The target is a toxin from Burkholderiales, or possibly one domain of it.

Target sequence: MSGGYLLSPLALADLSDIWDYSYSNWGADQADAYVLAIHAAYEELAQTLEKGRPGGQSAEHIRMGYRKYLIGSHVIFFRCQARDRVEVVRILNQRMDVPVHL

Starting nanobody, numbered sequentially along the chain: QVQLQESGGGLVQPGGSLRLSCSASGSIRILLLMGWYRQALGKQRELVANITYVGTTNYIDSVKGRFTISRDNAKNMVYLQMNSLKPEDTAVYFCNAFAIGSGGSGGVYDYWGQGTQVTVSS

Folding the sequences together gives this model.
Amino acid sequence: MSGGYLLSPLALADLSDIWDYSYSNWGADQADAYVLAIHAAYEELAQTLEKGRPGGQSAEHIRMGYRKYLIGSHVIFFRCQARDRVEVVRILNQRMDVPVHL
Amino acid sequence: QVQLQESGGGLVQPGGSLRLSCSASGSIRILLLMGWYRQALGKQRELVANITYVGTTNYIDSVKGRFTISRDNAKNMVYLQMNSLKPEDTAVYFCNAFAIGSGGSGGVYDYWGQGTQVTVSS
């Protein structure tokens, strides 16, 4: 059995920023729920890949080997690594200029 | 701040068992991903196992079938049951968590324990 996922240092920082922004605008309970929903999304991407299906959509028009998954107001950018592991590279607001930030 | 404290390490013979425990305390809102890493003398720290908030587990191949990770969200605990121990499992074992904390400026952070020594010696 293989699978699972890793968050890059930048993706971890993205999650922290998302929590901070959400807290400032909607309070701690909403920030917790939103970050948990993002966590559940990349967990599902890892489970789907373990079953042999890469989730999300191709993002190769932005960067070769990348896939994306929309959740709430954000996009999870990830790669499918060896042993069917998901590497979460960035979690960016869907309105950002993605090539500049990726 | 979130603090992680490991316990349960020690000296065992090959084929023996140990149960590691990690207690998370402090200003915790949610423990997202918890896991165990190990570092043998002269080697890099490596993932052993992790467990998600909903209980999905992942293991490195060398421990599959011998080690079991579990968590108790109500008590903020993660456990590693280690059976059929081998000399190559000798290492310092570190608890790790991705967590949402709530002290002063809350946020999502990566936390590490101090480590507990596991020695498997014939």

All the structures and binding effects here come from computation, not measurement.

Once the binder has leucine in place of Asn50 and isoleucine in place of Gly107, its predicted interaction with the target is undermined. Asn50, in CDR2, has no steady contact, while Gly107, in CDR3, only grazes the target's Ser16, Trp19 and Asp20. The mutant cannot be placed reliably on the target. A branched side chain may not fit where glycine sits, but either swap could be responsible.

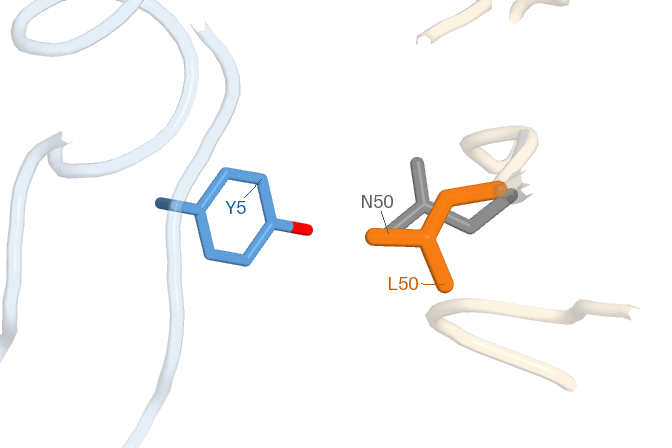
Leucine in place of Asn50, overlaid on the earlier pose near the target's Tyr5, with the old side chain gray, the new one orange and target residues blue. Dashes in these pictures mark polar contacts in a single prediction; the text follows the consensus of the predictions, so the two can differ.

According to the prediction, lysine in place of Arg29 and valine in place of Ile100 make the binder worse at holding the target. Arg29, in CDR1, forms salt bridges with the target's Asp29 and Asp32 and lies against its Trp19 and Ala28. Ile100, in CDR3, rests on the target's Trp19 and Val35. No dependable pose emerges for the mutant. Both swaps look mild, but lysine lacks arginine's broad, flat charged group, and valine has less reach than isoleucine.

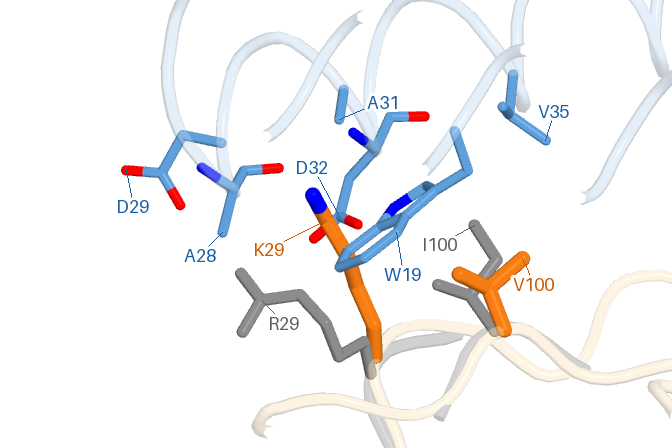
Lysine at 29 and valine at 100, overlaid on the earlier pose by the target's Trp19, Asp29, Asp32 and Val35.

If tryptophan were put in place of Leu32 and asparagine in place of Tyr53, binding would probably be compromised. The binder's Leu32 (CDR1) and Tyr53 (CDR2) both lean on the target's Leu36, and Leu32 also meets its His39. The mutant's position is uncertain. One swap adds bulk and the other removes an aromatic ring, so either could spoil the fit against this helix.

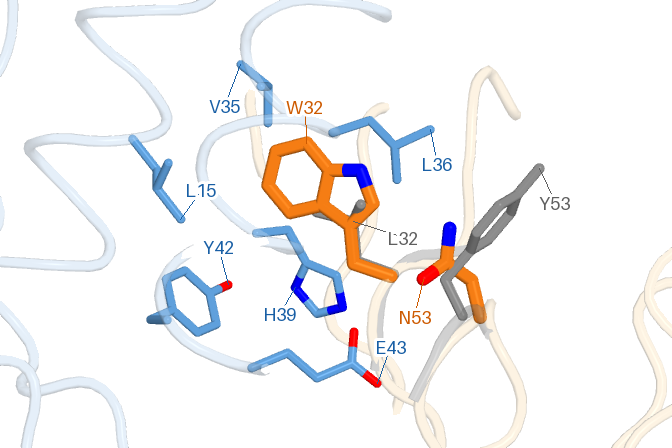
Tryptophan at 32 and asparagine at 53, overlaid on the earlier pose near the target's Leu36 and His39.

Carrying phenylalanine in place of Leu32 and threonine in place of Leu33, the binder is predicted to interact more weakly than the current lead, still the starting design. Leu33 normally sits against the target's Tyr5, on a strand. Again there is no trustworthy pose. A ring may be too large at 32, or threonine may cover Tyr5 poorly.

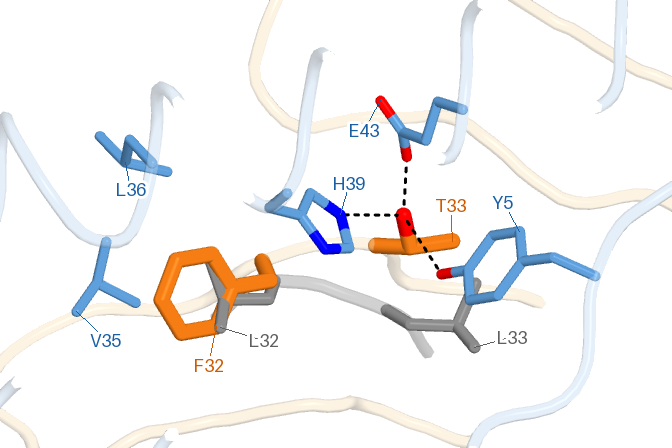
Phenylalanine at 32 and threonine at 33, with the target's Tyr5, Leu36 and His39.

Leucine in place of Ile100, with arginine in place of Asp110, is a probable impairment. Asp110, in CDR3, has no lasting contact to lose, and the mutant finds no clear placement. Leucine branches differently from isoleucine and may sit less well on the target's Trp19 and Val35, though the charge reversal could also disturb the loop.

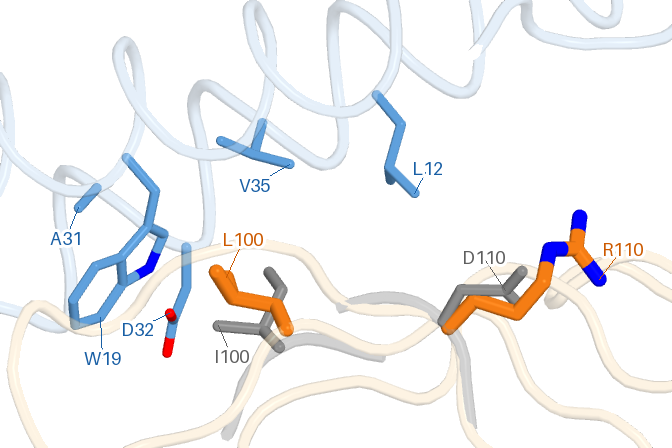
Leucine at 100 and arginine at 110, overlaid on the earlier pose near the target's Leu12, Trp19 and Val35.

With leucine in place of Phe98 and glycine in place of Ser102, both in CDR3, the modelled interaction is greatly strengthened. Phe98 presses on the target's Leu7, whereas Leu98 lightly brushes its Leu7, Leu12, His39 and Tyr42. Position 102 makes no steady contact either way. The smaller side chain may let the binder settle closer, or glycine may ease the loop's bend, but the contacts alone don't explain so large a gain. This mutant becomes the current lead.

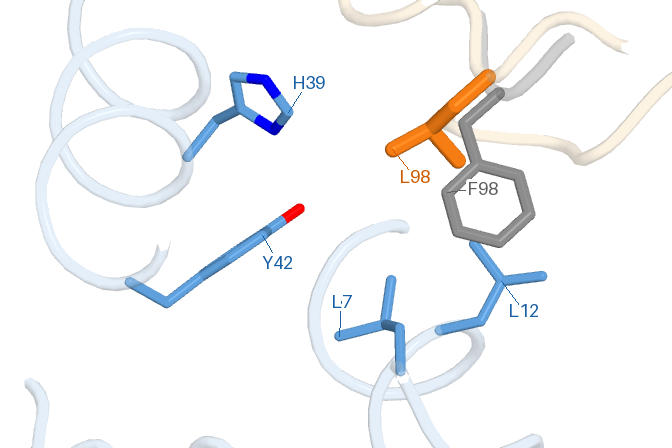
Leucine in place of Phe98, among the target's Leu7, Leu12, His39 and Tyr42.

The prediction is that valine in place of Leu98 and glutamine in place of Tyr109 leave the binder with a poorer hold. Val98 reaches only the target's Leu12, and Gln109 keeps tyrosine's faint contact with Leu12 but not with Ser16. The binder's Ile30, Thr52 and Asp110 gain contacts, while its Arg29 comes off the target's Trp19. Valine may be too short, though the glutamine could share the blame.

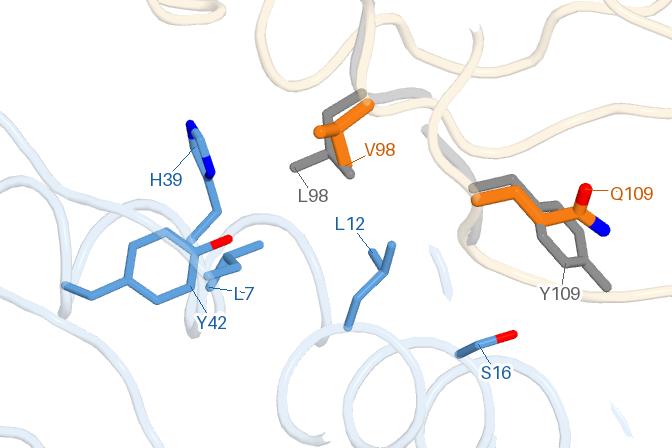
Valine at 98 and glutamine at 109, with the target's Leu7, Leu12, Ser16, His39 and Tyr42.

If the binder had glutamate in place of Ile100 and arginine in place of Gly106, binding would probably be badly compromised. In the current lead, Ile100 lies against the target's Trp19, Asp32 and Val35, and Gly106 skims its Trp19 and Asp20. The mutant has no reliable pose. Glutamate would bring a negative charge onto a greasy patch beside an aspartate, and arginine may crowd the loop.

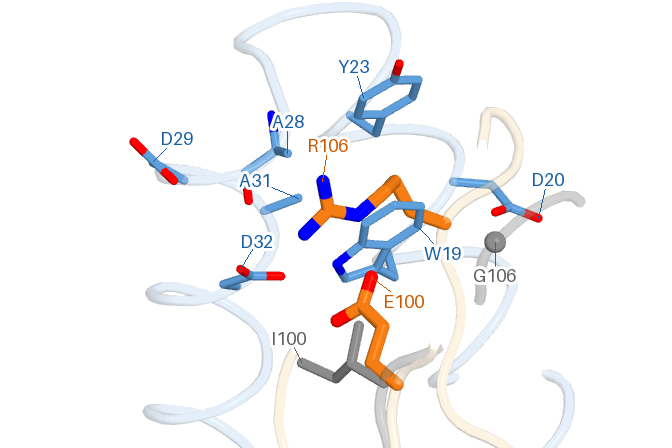
Glutamate at 100 and arginine at 106, overlaid on the earlier pose near the target's Trp19, Asp20 and Asp32.

Carrying glutamate in place of Asp110, the binder forms a predicted interaction that roughly matches the current lead's. Either acid only grazes the target's Leu12. Elsewhere, the binder's Ile30 meets the target's Leu36 and its Lys64 forms a salt bridge with the target's Glu50, to no clear benefit. The swap is not kept.

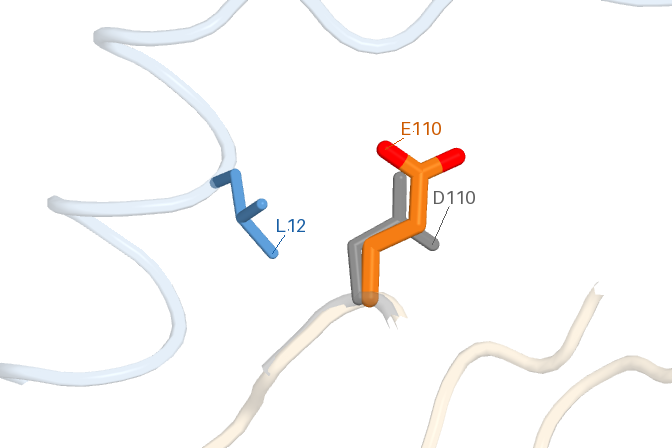
Glutamate in place of Asp110, beside the target's Leu12.

Asparagine in place of Leu32 is a probable impairment, and a large one. Leu32 nestles against the target's Leu36 and His39, and its backbone hydrogen-bonds to His39. With asparagine, the binder can no longer be placed with confidence. This swap comes alone and changes size only modestly, which suggests that the site needs a nonpolar side chain.

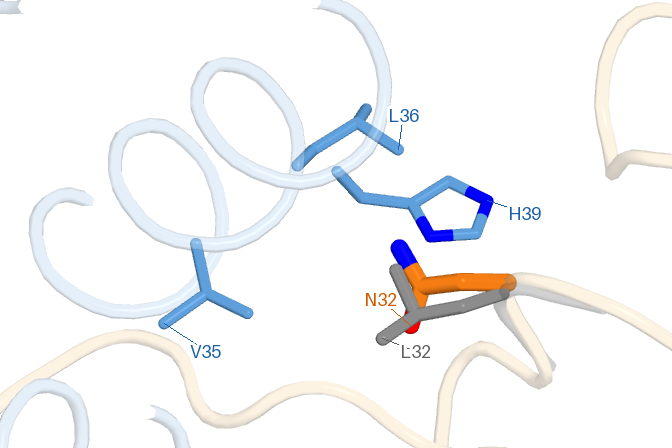
Asparagine in place of Leu32, overlaid on the earlier pose by the target's Val35, Leu36 and His39.

Once phenylalanine is put in place of Leu33, the computed interaction stays about as it is in the current lead. Both side chains rest on the target's Tyr5. There seems to be room for a ring but no reward for it, so leucine stays.

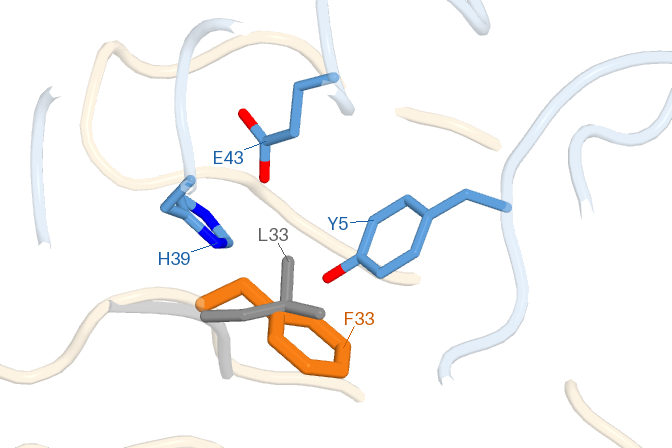
Phenylalanine in place of Leu33, with the target's Tyr5, His39 and Glu43.

According to the prediction, phenylalanine in place of Tyr53 and leucine in place of Ile100 make the binder much worse at holding the target. No convincing pose remains. Phenylalanine keeps the ring that meets the target's Leu36 and loses only a hydroxyl. Leucine at 100 has now appeared in two weaker mutants, which points toward side-chain shape there without proving it.

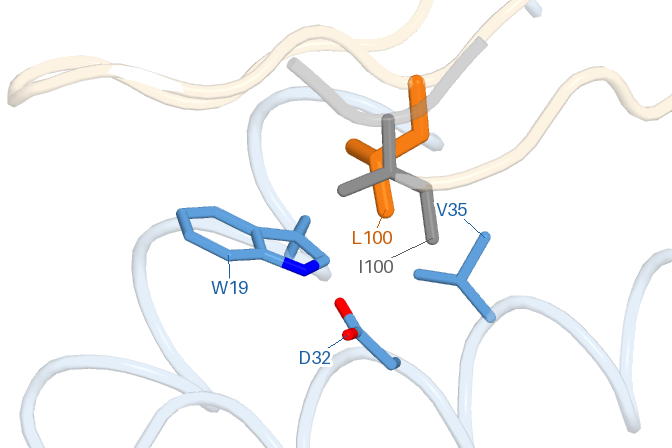
Leucine in place of Ile100, with the target's Trp19, Asp32 and Val35.

If valine were put in place of Gly101, binding would probably be improved. Gly101 has no steady contact, and valine just reaches the target's Trp19. That seems too little to explain the gain, so valine may also stiffen CDR3 next to Ile100. The swap is carried into the current lead.

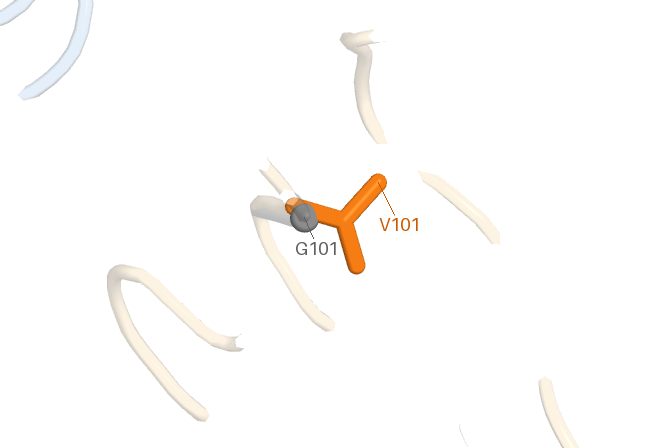
Valine in place of Gly101, with no target residue close enough to be drawn.

With asparagine in place of Leu32 and leucine in place of Asn58, the binder's predicted interaction is far weaker than the current lead's. Asn58, in CDR2, only skims the target's Ser2 and Gly4, and the mutant's pose is unresolved. Asparagine at 32 does similar damage alone, so this says little about position 58.

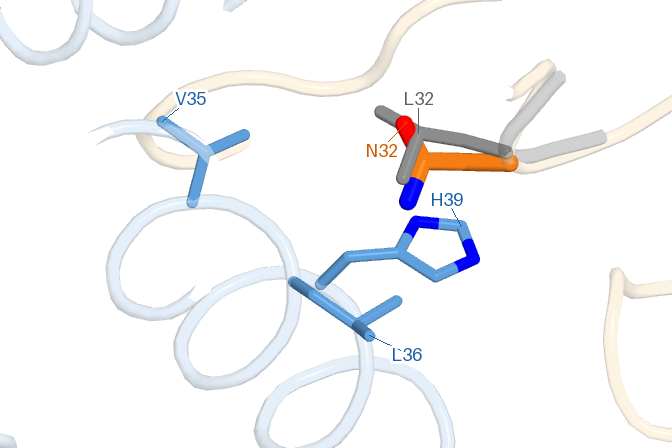
Asparagine in place of Leu32, overlaid on the earlier pose near the target's Val35, Leu36 and His39.

Valine in place of Tyr59, together with aspartate in place of Ile100, is probably a severe impairment. Tyr59 makes no regular contact, and the mutant has no dependable placement. As with glutamate, the likely trouble is an acid facing the target's Trp19, Val35 and Asp32, though losing Tyr59 could unsettle the nanobody itself.

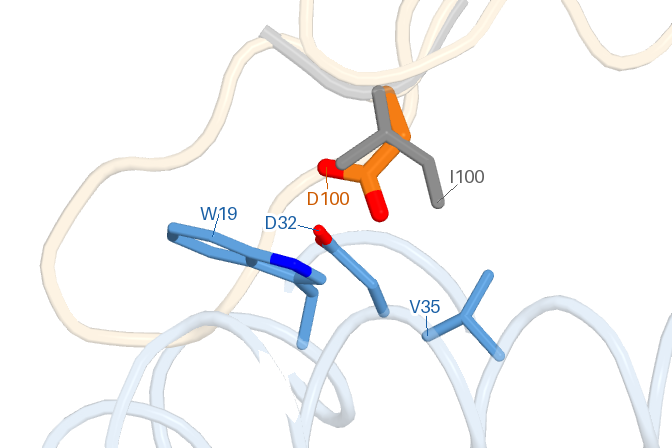
Aspartate in place of Ile100, overlaid on the earlier pose by the target's Trp19, Asp32 and Val35.

Once glutamate is put in place of Asp110 again, now alongside Val101, the predicted interaction is badly undermined. The binder shifts on the target, and position 110 goes from grazing the target's Leu12 to grazing its Tyr5. Such faint contacts don't explain the shift. The same swap was neutral before, so its effect may depend on the rest of the loop.

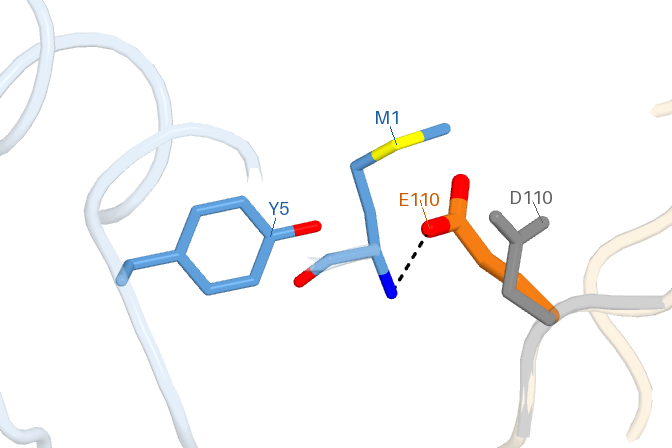
Glutamate in place of Asp110, with the old binder overlaid on the new pose near the target's Met1 and Tyr5.

By the prediction, aspartate in place of Leu33 and aspartate in place of Val54 give the binder a better hold. Leu33 by now only brushes the target's Tyr5 and His39, while Asp33 sits against both and hydrogen-bonds to each. Position 54, in CDR2, goes from no steady contact to a negative charge near the target's Glu43, which looks unfavorable. The new hydrogen bonds are the likelier source of the gain, though neither swap is tested alone. Both join the current lead.

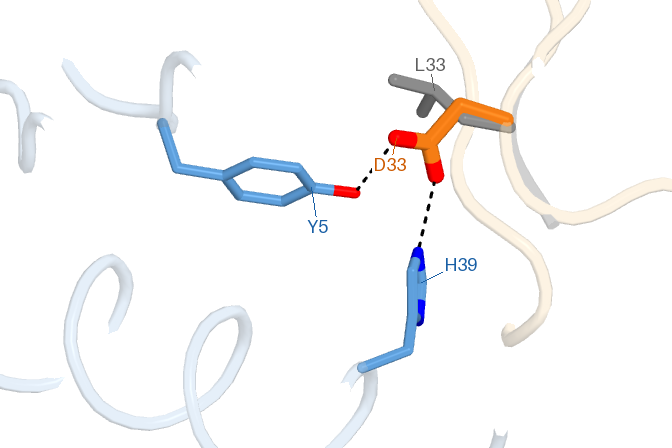
Aspartate in place of Leu33, with the target's Tyr5 and His39.

If proline were put in place of Ile30 and aspartate in place of Tyr109, binding would probably suffer greatly. Pro30 keeps isoleucine's contacts with the target's Asp32 and Leu36, and position 109 trades a light touch on the target's Ser16 for one on Leu12. The binder's Thr56 gains contact with the target's Gln47, but its Val108 lifts off the target's Trp19 and Val35. That lost packing may be the cost, perhaps because Tyr109 helps shape CDR3.

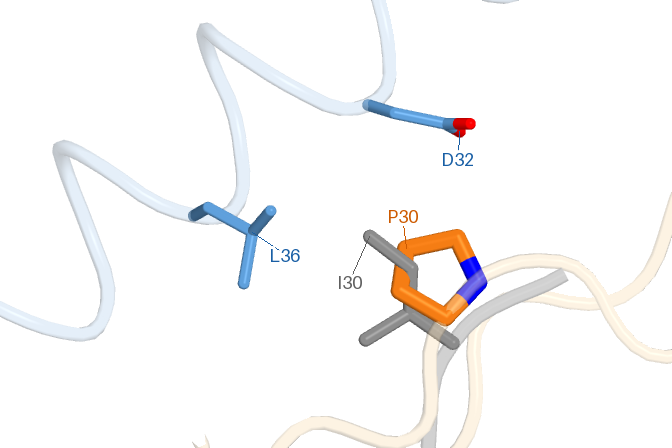
Proline in place of Ile30, with the target's Asp32 and Leu36.

Carrying serine in place of Thr52 and glutamate in place of Asp110, the binder is expected to bind about as well as the current lead. Ser52 keeps the hydrogen bond to the target's Glu43 but loses threonine's packing on Tyr5 and Glu43, suggesting that the hydroxyl matters more than the methyl. Glu110 still grazes the target's Leu12, and the binder's Leu47 leaves the target's Met1. Neither swap is kept.

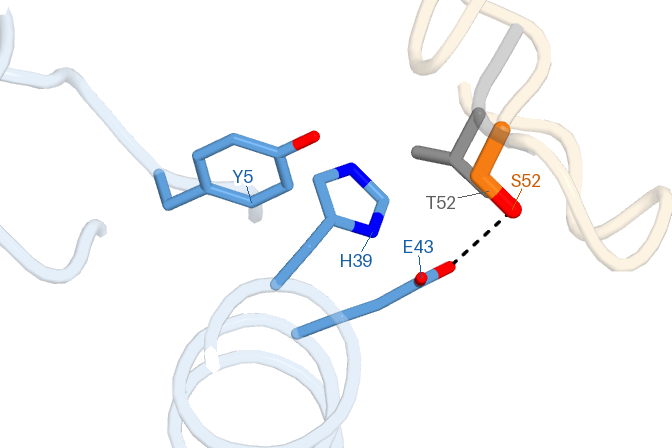
Serine in place of Thr52, with the target's Tyr5, His39 and Glu43.

The best design overall carries Asp33, Asp54, Leu98, Val101 and Gly102. It is predicted to bind far better than the starting nanobody, with a confidently modelled interface.

Final sequence: QVQLQESGGGLVQPGGSLRLSCSASGSIRILLDMGWYRQALGKQRELVANITYDGTTNYIDSVKGRFTISRDNAKNMVYLQMNSLKPEDTAVYFCNALAIVGGGSGGVYDYWGQGTQVTVSS

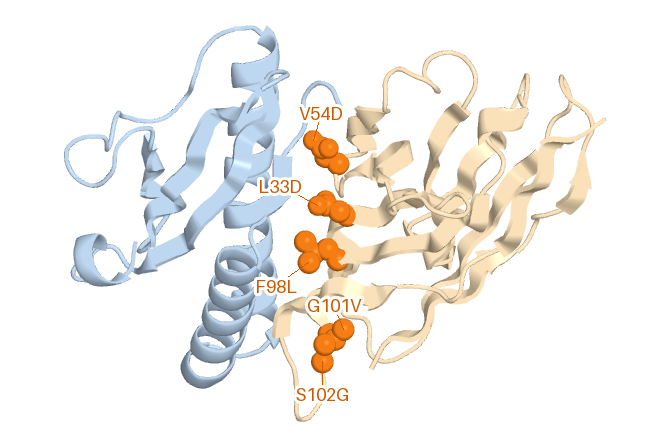
The final complex, with the target pale blue, the binder pale orange and side chains that differ from the start as orange spheres.

The predictions favor a binder that covers this target's helices with compact nonpolar side chains. The binder's Ile100 and Val108 share the target's Trp19 and Val35, with Val108 also reaching Leu15 and Ser16. The binder's Ile30, Leu32 and Tyr53 gather on the target's Leu36. Leucine at 98 with glycine at 102, and valine at 101, are favored too, possibly through loop shape.

Polar groups do well where they have partners: Arg29 against the target's Asp29 and Asp32, Asp33 against its Tyr5 and His39, and the hydroxyls of Thr52 and Thr56 against its Glu43. Thr56 also bonds to the target's Gln47, while the binder's Leu47, Asn58 and Ile60 rest on the target's Met1. Asp54 is not shown to help in itself.

The clearest thing to avoid is a polar side chain like asparagine at the binder's position 32. Aromatic rings there, any of the tested replacements for Ile100 (especially acids), bulk at Gly106 or Gly107, and loss of Tyr109 also go with weaker predicted binding, though always alongside another swap. Glutamate at 110 brings no predicted gain and can come with a shifted pose.